The target is a YlbF family regulator from Clostridia, or possibly one domain of it: MRRIDELKKEIIHEILNSEEYREYRRLQSEINRTPDLKRQVDEFRMRNFELQNSENVPDMFAAMENLNKEYADMRNQDIVNRYLMTEITFCRFMRDIYKDIAEAIDIDLDFLG

The starting binder is a nanobody, numbered sequentially along its chain: QVQLQESGGGLVQAGGSLRLSCAASGRLYSNYAMGWFRQAPGKEREFVATVTLSDGTTVYADFVKGRFTLSRDNAKNMVYLQMNSLKPEDTAVYYCGAGLFDVDGKRIKYLYYWGQGTQVTVSS

Predicted starting complex, target first:
């Protein structure tokens, strides 16, 4: 086994034990235990993604407002607000790791240990 | 139930200055950003500037080029946009928004609140 393979396992272990990951997974598990809530959250996330990647939206803010109103009862629940926040926080945590690696790797690969 | 209210818009001559204010009527989550967007007639709404409430990180659109400065008043739940060296191209309705921004800090991923806008008109 190469040293880099050992370091990958160590990084994965630390990510899985991070506060960012644990909080995201905890909230995800709570949402998953309520199938109707899970369905609405998944629908909202899909429609929000599709809206933001759409072309020819004359007023994106108005479109997002209408979508928010459609899901207001779901979105105003504290657990959903926290889940969406931790989703972004964990994605930022992961991006910062990738960014540090990318910045350290000029045009040659030099894995950070 | 948070409401955002913009103020400070108006008519100004090119080269002039305006200071926009956005007040939040209630508590916002610390991971939210507050920021400014603008929309000229017949054009799409575009990003101007944002500040992340937890750490004060500020992001500006490229067209700002140091002419605008975003600041905040923690005690009053307010953000301000100081606009200097205004050009006719800056004429637009300016909207304050709050929510969860994407990791780049420029696009709103989950919008929670925004105001009704304040008109800025820059005459030549």
């Amino acid at each position: 086994m190469r040293r880099i393979d050992e370091l990958k396992k160590e990084i994965i272990h630390e990510i899985l034990n991070s506060e960012e990951y644990r909080e995201y997974r905890r909230l995800q598990s709570e949402i998953n235990r309520t199938p109707d809530l899970k369905r609405q959250v998944d629908e909202f996330r899909m429609r929000n993604f599709e809206l933001q990647n759409s072309e020819n939206v004359p007023d994106m803010f108005a479109a997002m407002e209408n979508l928010n109103k459609e899901y207001a009862d779901m979105r105003n629940q504290d657990i959903v607000n926290r889940y969406l926040m931790t989703e972004i926080t964990f994605c930022r945590f992961m991006r910062d790791i990738y960014k540090d690696i990318a910045e350290a790797i000029d045009i040659d690969l030099d894995f950070l240990g | 139930q948070v409401q955002l209210q913009e103020s400070g818009g108006g008519l100004v001559q090119a080269g002039g200055s305006l200071r926009l204010s956005c007040a939040a009527s209630g508590r916002l989550y610390s991971n939210y950003a507050m920021g400014w967007f603008r929309q000229a007639p017949g054009k799409e709404r575009e990003f101007v500037a944002t500040v992340t409430l937890s750490d004060g990180t500020t992001v500006y659109a490229d067209f700002v080029k140091g002419r605008f400065t975003l600041s905040r008043d923690n005690a009053k739940n307010m953000v301000y946009l100081q606009m200097n060296s205004l050009k006719p191209e800056d004429t637009a309705v300016y909207y304050c928004g709050a929510g969860l921004f994407d990791v780049d800090g420029k696009r709103i991923k989950y919008l929670y609140y925004w105001g009704q806008g304040t008109q800025v008109t820059v005459s030549s």

Every structure and effect on binding described here is computed, not measured.

The binder's Tyr112, in CDR3, lies against target Arg75 and hydrogen-bonds to Asn81. Does Tyr112Glu strengthen the binder's hold? No, predicted binding stays roughly level, so the starting design remains the baseline. Glutamate forms a salt bridge with target Arg75 and a backbone hydrogen bond to Asn68, which may offset the loss of the ring's contacts.

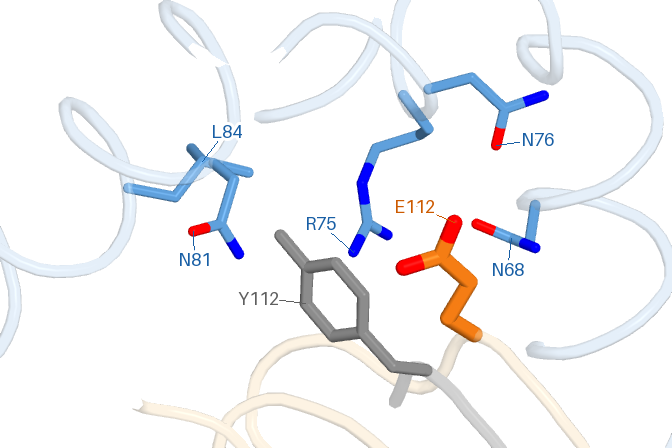
Tyr112Glu near target Asn68, Arg75 and Asn81, with the old side chain gray, the new one orange and target residues blue. These views use one predicted model apiece and draw its polar contacts as dashes; the text counts only contacts that most of the models share.

What does Tyr112Leu, replacing the same ring beside target Arg75 and Asn81, do to the strength of the complex? Nothing notable is predicted, and tyrosine stays. Leucine rests against Arg75 and hydrogen-bonds to it through the backbone, so a ring seems dispensable in this baseline.

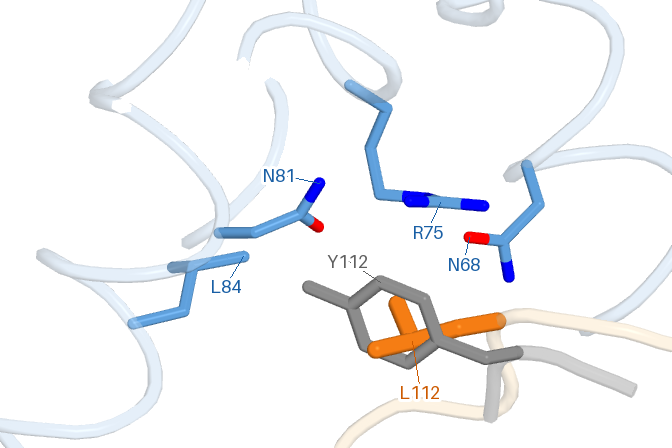
Tyr112Leu near target Arg75 and Asn81.

The binder's Arg107, in CDR3, hydrogen-bonds to the backbone of target Gln52. How does the Arg107Lys variant compare with the baseline? It is predicted to bind more tightly and becomes the baseline. Lysine makes no lasting target contact, but binder Asp104 gains a salt bridge with target Arg95, suggesting an indirect benefit through the loop.

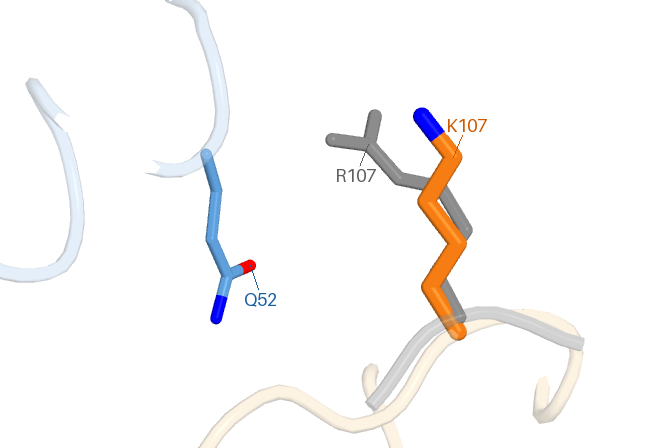
Arg107Lys beside target Gln52.

The binder's Val103, in CDR3, touches target Cys91 and Arg92, with backbone hydrogen bonds to Arg92 and Arg95. If built, would Val103Asp beat the baseline? Probably not; they are modelled as even, and valine stays. Aspartate only grazes target Arg95, but a new salt bridge from binder Asp102 to that arginine may compensate.

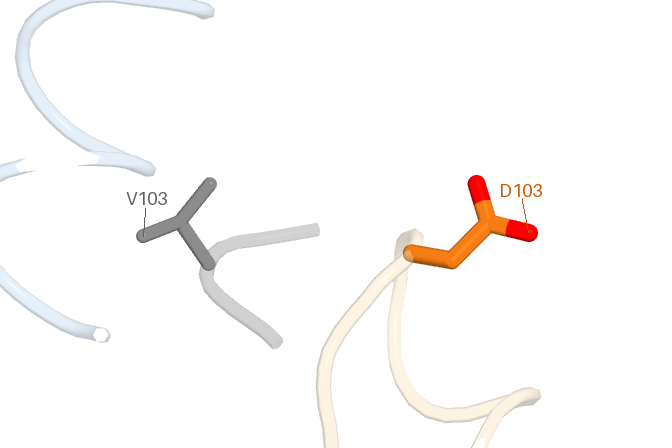
Val103Asp, with the old binder laid onto the new pose and no target residue close enough to draw.

The binder's Gly105, in CDR3, has no stable contact with the target. Is Gly105Leu one to keep, cut or shrug at? Keep it: predicted binding improves greatly, making this the baseline. Leucine settles against target Arg95 and the binder shifts. In CDR1, Tyr29 gains contacts with target Asn76 and Asp78, and Asn31 hydrogen-bonds to Asn81, while binder Leu100 and Val103 lose some contacts. Both the nonpolar contact along the arginine and the repositioning plausibly contribute.

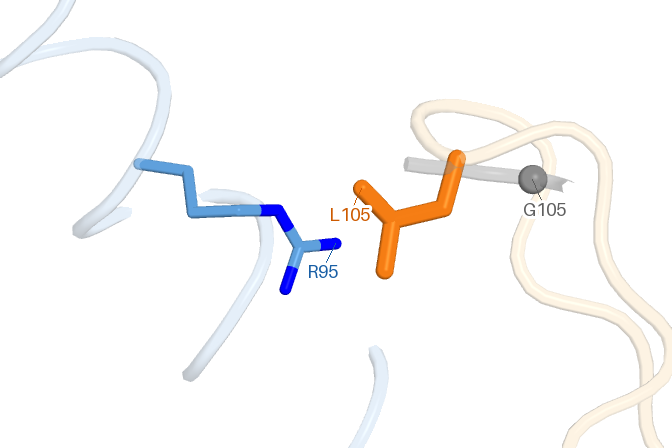
Gly105Leu beside target Arg95.

The binder's Phe101, in CDR3, only brushes target Met85 and Ile88. Is it correct to say that Phe101Tyr outperforms the baseline? No, it is predicted to underperform, so phenylalanine stays. Tyrosine brushes the same residues, leaving the cost of its hydroxyl unexplained.

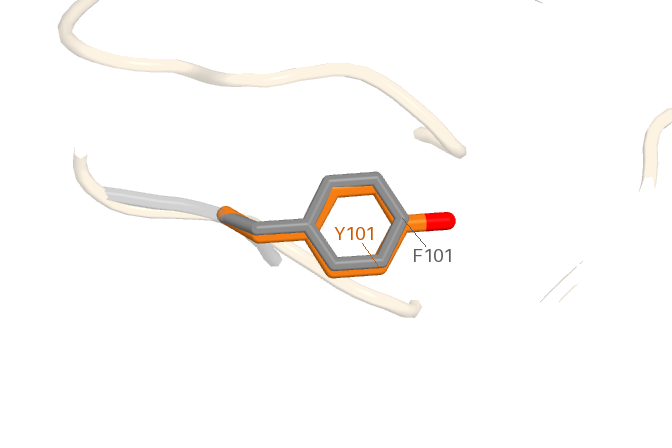
Phe101Tyr, with no target residue close enough to draw.

The binder's Ile108, in CDR3, makes a backbone hydrogen bond to target Gln52. Does Ile108Leu strengthen the hold? No, predicted binding is much weaker, and the variant is dropped. Leucine just skims target Gln52 and Met64, the hydrogen bond disappears, and binder Tyr29 loses contacts with target Asn76 and Asp78. Side-chain shape may affect how the loop sits, even between isomers.

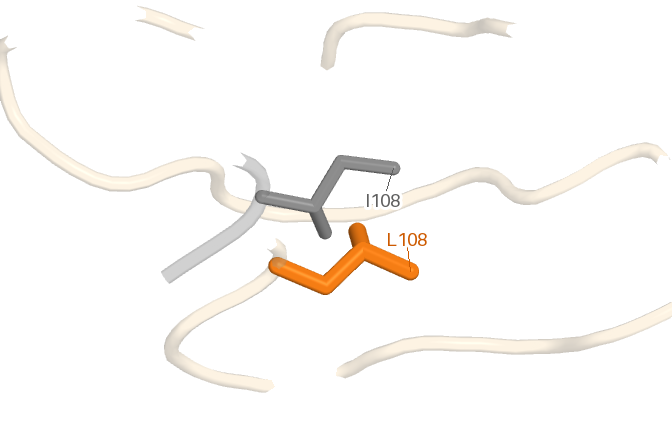
Ile108Leu, with no target residue near enough to show.

In the current baseline, binder Tyr112 rests against target Phe44 and Arg75. What does Tyr112Lys do to the complex? It weakens it sharply in the prediction and is discarded. No reliable binding arrangement emerges. Since glutamate and leucine were tolerated, albeit in an earlier baseline, a positive charge beside target Arg75 is a likely problem.

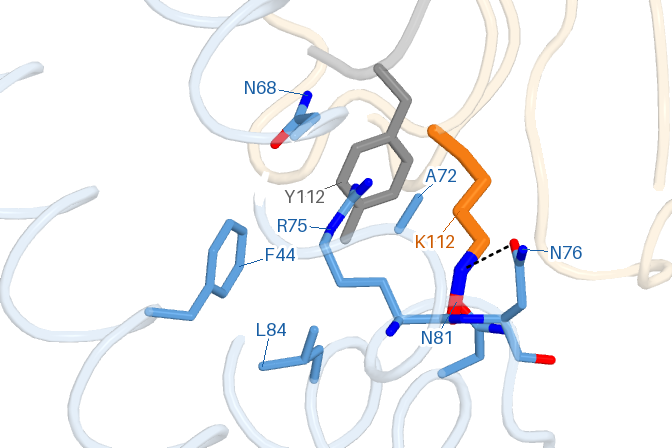
Tyr112Lys near target Phe44, Arg75 and Asn81.

The binder's Leu111, in CDR3, contacts target Met64 and hydrogen-bonds through its backbone to Asn68. How does the Leu111Tyr variant bind relative to the baseline? It is expected to bind far more weakly, so leucine stays. The variant cannot be placed on the target with confidence; perhaps the larger, rigid ring does not fit beside Met64.

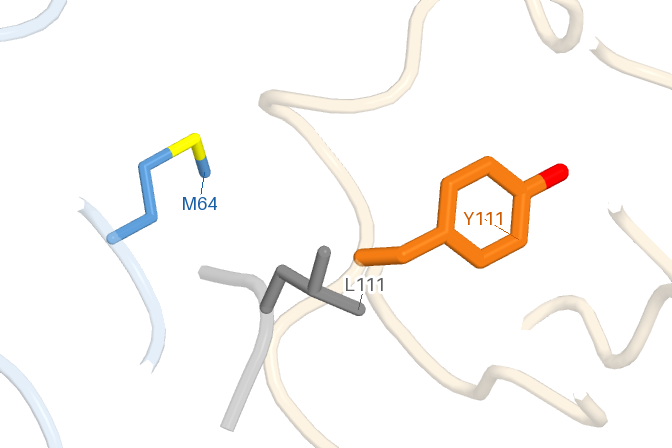
Leu111Tyr beside target Met64.

The binder's Asp104, in CDR3, touches target Arg92 and forms a salt bridge with Arg95. Would Asp104Lys beat the baseline if it were made? Probably not; the prediction is a tie, and aspartate stays. Lysine still touches target Arg92, and binder Leu100 regains contact with target Ile88. The salt bridge appears expendable, perhaps because exposed charge pairs often contribute little.

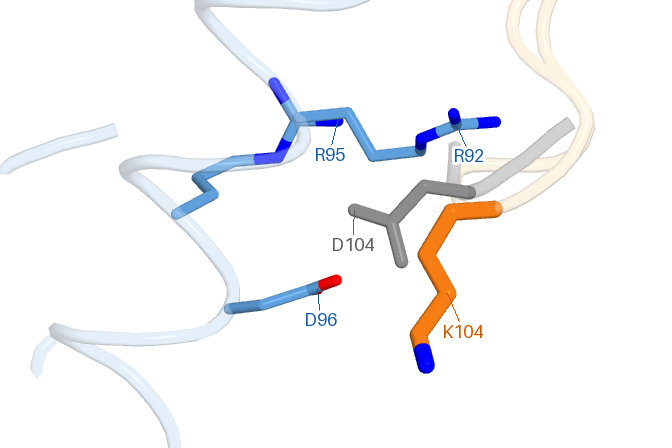
Asp104Lys near target Arg92, Arg95 and Asp96.

The binder's Lys107 makes only glancing contact with target Gln52 and Asn53. What is the call on Lys107Asn: keep, cut or indifferent? Cut, as computed binding worsens greatly. Asparagine still grazes Gln52, but binder Leu105, Lys109 and Trp114 lose contacts with target Arg95, Asn48 and Met64, respectively. With arginine workable and lysine favored, a long, positive side chain may help support the loop.

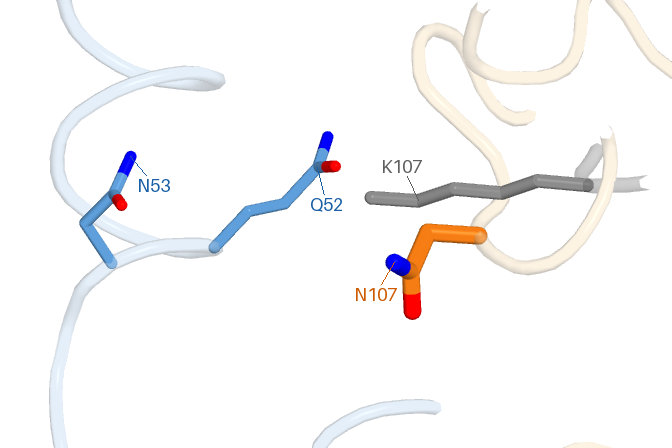
Lys107Asn near target Gln52 and Asn53.

The binder's Tyr110, in CDR3, nestles among target Phe44, Asn48, Leu84 and Ile88. Is it fair to say that Tyr110Arg outperforms the baseline? No, it is predicted to do far worse and is set aside. The model finds no convincing placement, probably because this largely nonpolar pocket suits a ring and makes burying a charge costly.

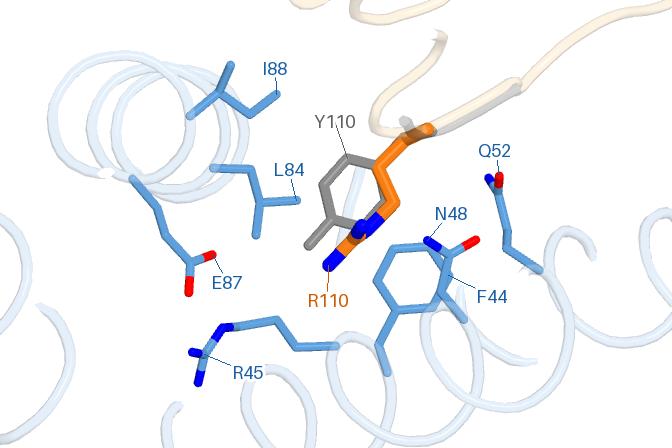
Tyr110Arg, with the variant laid onto the earlier design's pose, among target Phe44, Asn48, Leu84 and Ile88.

The binder's Thr52, in CDR2, has no persistent target contact, while its Lys109, in CDR3, touches target Ile88 and makes backbone hydrogen bonds to Asn48 and Gln52. Do Thr52Ile and Lys109Leu together strengthen the hold? Yes, predicted binding is stronger, and both enter the baseline. Binder Ile52 stays clear of the target, and Leu109 keeps lysine's contacts. Leucine may better suit nonpolar target Ile88, but neither replacement is tested alone, so neither can take the credit.

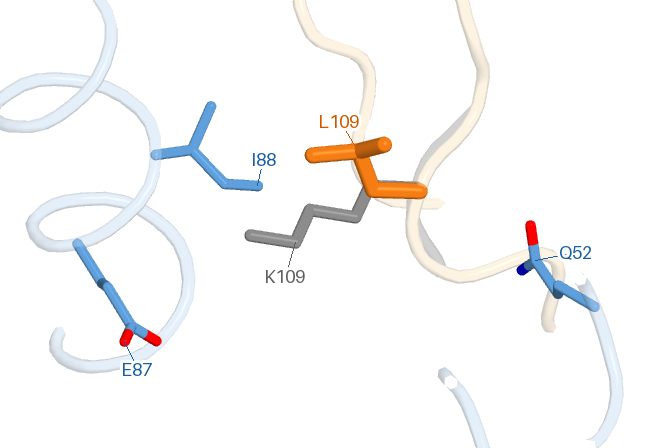
Lys109Leu near target Gln52, Glu87 and Ile88.

The binder's Ile108 now has only slight contact with target Gln52. What does Ile108Phe do to the strength of the complex? It strengthens it in the model and is carried forward. The backbone hydrogen bond to Gln52 returns and binder Leu100 contacts target Ile88, though binder Asp104 loses its salt bridge with target Arg95. Given leucine's result, greasiness alone is no explanation; the ring's shape may position the backbone better.

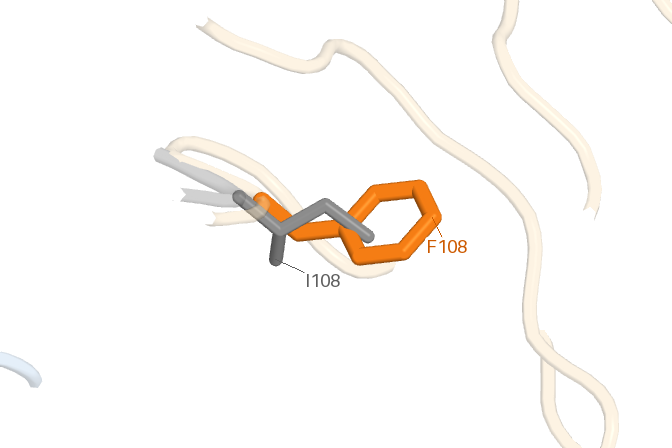
Ile108Phe, with no target residue within drawing distance.

The binder's Leu105 leans on target Arg95, and its Tyr112 on target Phe44 and Arg75. How does a variant with Leu105Asp and Tyr112Thr compare with the baseline? It is predicted to bind far more weakly, and neither replacement is kept. Aspartate holds no contact despite its complementary charge, threonine hydrogen-bonds to target Arg75, and CDR1 loses hydrogen bonds to target Asn76 and Asn81. This may undo the repositioning that came with Leu105, though the two effects cannot be separated.

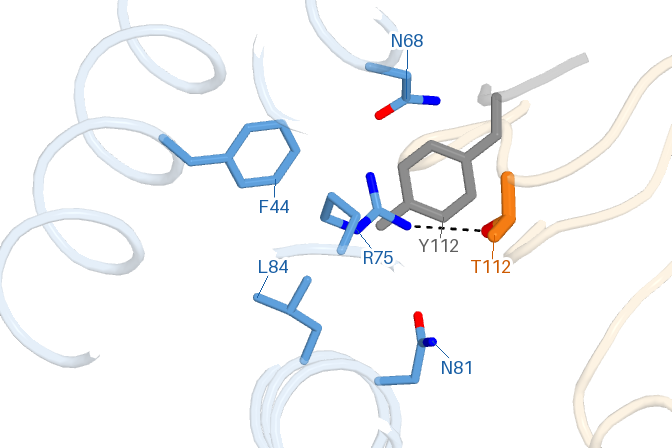
Tyr112Thr near target Phe44, Arg75 and Asn81.

The binder's Leu100, in CDR3, sits against target Leu84, Met85 and Ile88. Would Leu100Tyr, once built, beat the baseline? Probably not; it is predicted to fall far short, so leucine stays. No trustworthy complex is modelled, suggesting that this nonpolar patch cannot accommodate tyrosine's bulk or hydroxyl.

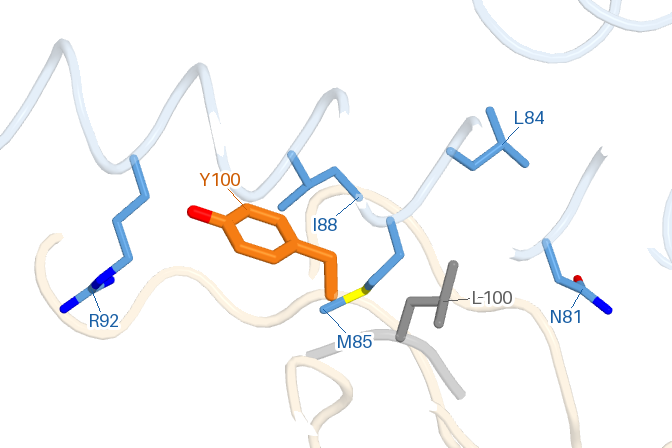
Leu100Tyr near target Leu84, Met85 and Ile88.

The best design carries Thr52Ile, Gly105Leu, Arg107Lys, Ile108Phe and Lys109Leu, and is predicted to bind far better than the start, with a confidently modelled interface: QVQLQESGGGLVQAGGSLRLSCAASGRLYSNYAMGWFRQAPGKEREFVATVILSDGTTVYADFVKGRFTLSRDNAKNMVYLQMNSLKPEDTAVYYCGAGLFDVDLKKFLYLYYWGQGTQVTVSS

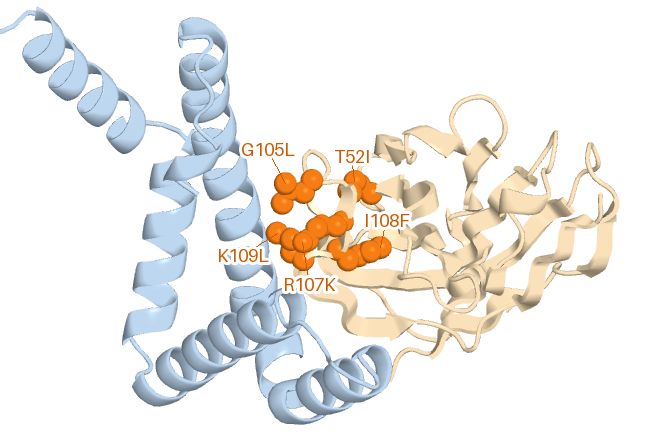
The final complex, with the target pale blue, the binder pale orange and side chains that differ from the start as orange spheres.

The predictions favor a binder whose CDR3 covers the target's nonpolar surface with closely fitting side chains: Leu100 on target Leu84, Met85 and Ile88, Tyr110 in the pocket by target Phe44, and Leu111 on target Met64. They also favor leucine at binder position 105 against target Arg95, lysine at 107, and phenylalanine at 108, where the backbone joins that of Leu109 in hydrogen-bonding to target Gln52. Around this core, binder Tyr29 and Asn31 supply hydrogen bonds to target Asn76, Asp78 and Asn81, while framework residues including Phe37 and Trp114 cover target Phe61.

Adding an acidic residue near the target's arginines brings no predicted gain, and binder positions 103 and 104 tolerate the charge changes tried. The predictions disfavor tyrosine at binder positions 100, 101 and 111, positive charge at 110 or 112, asparagine at 107, leucine at 108, and aspartate at 105 combined with threonine at 112.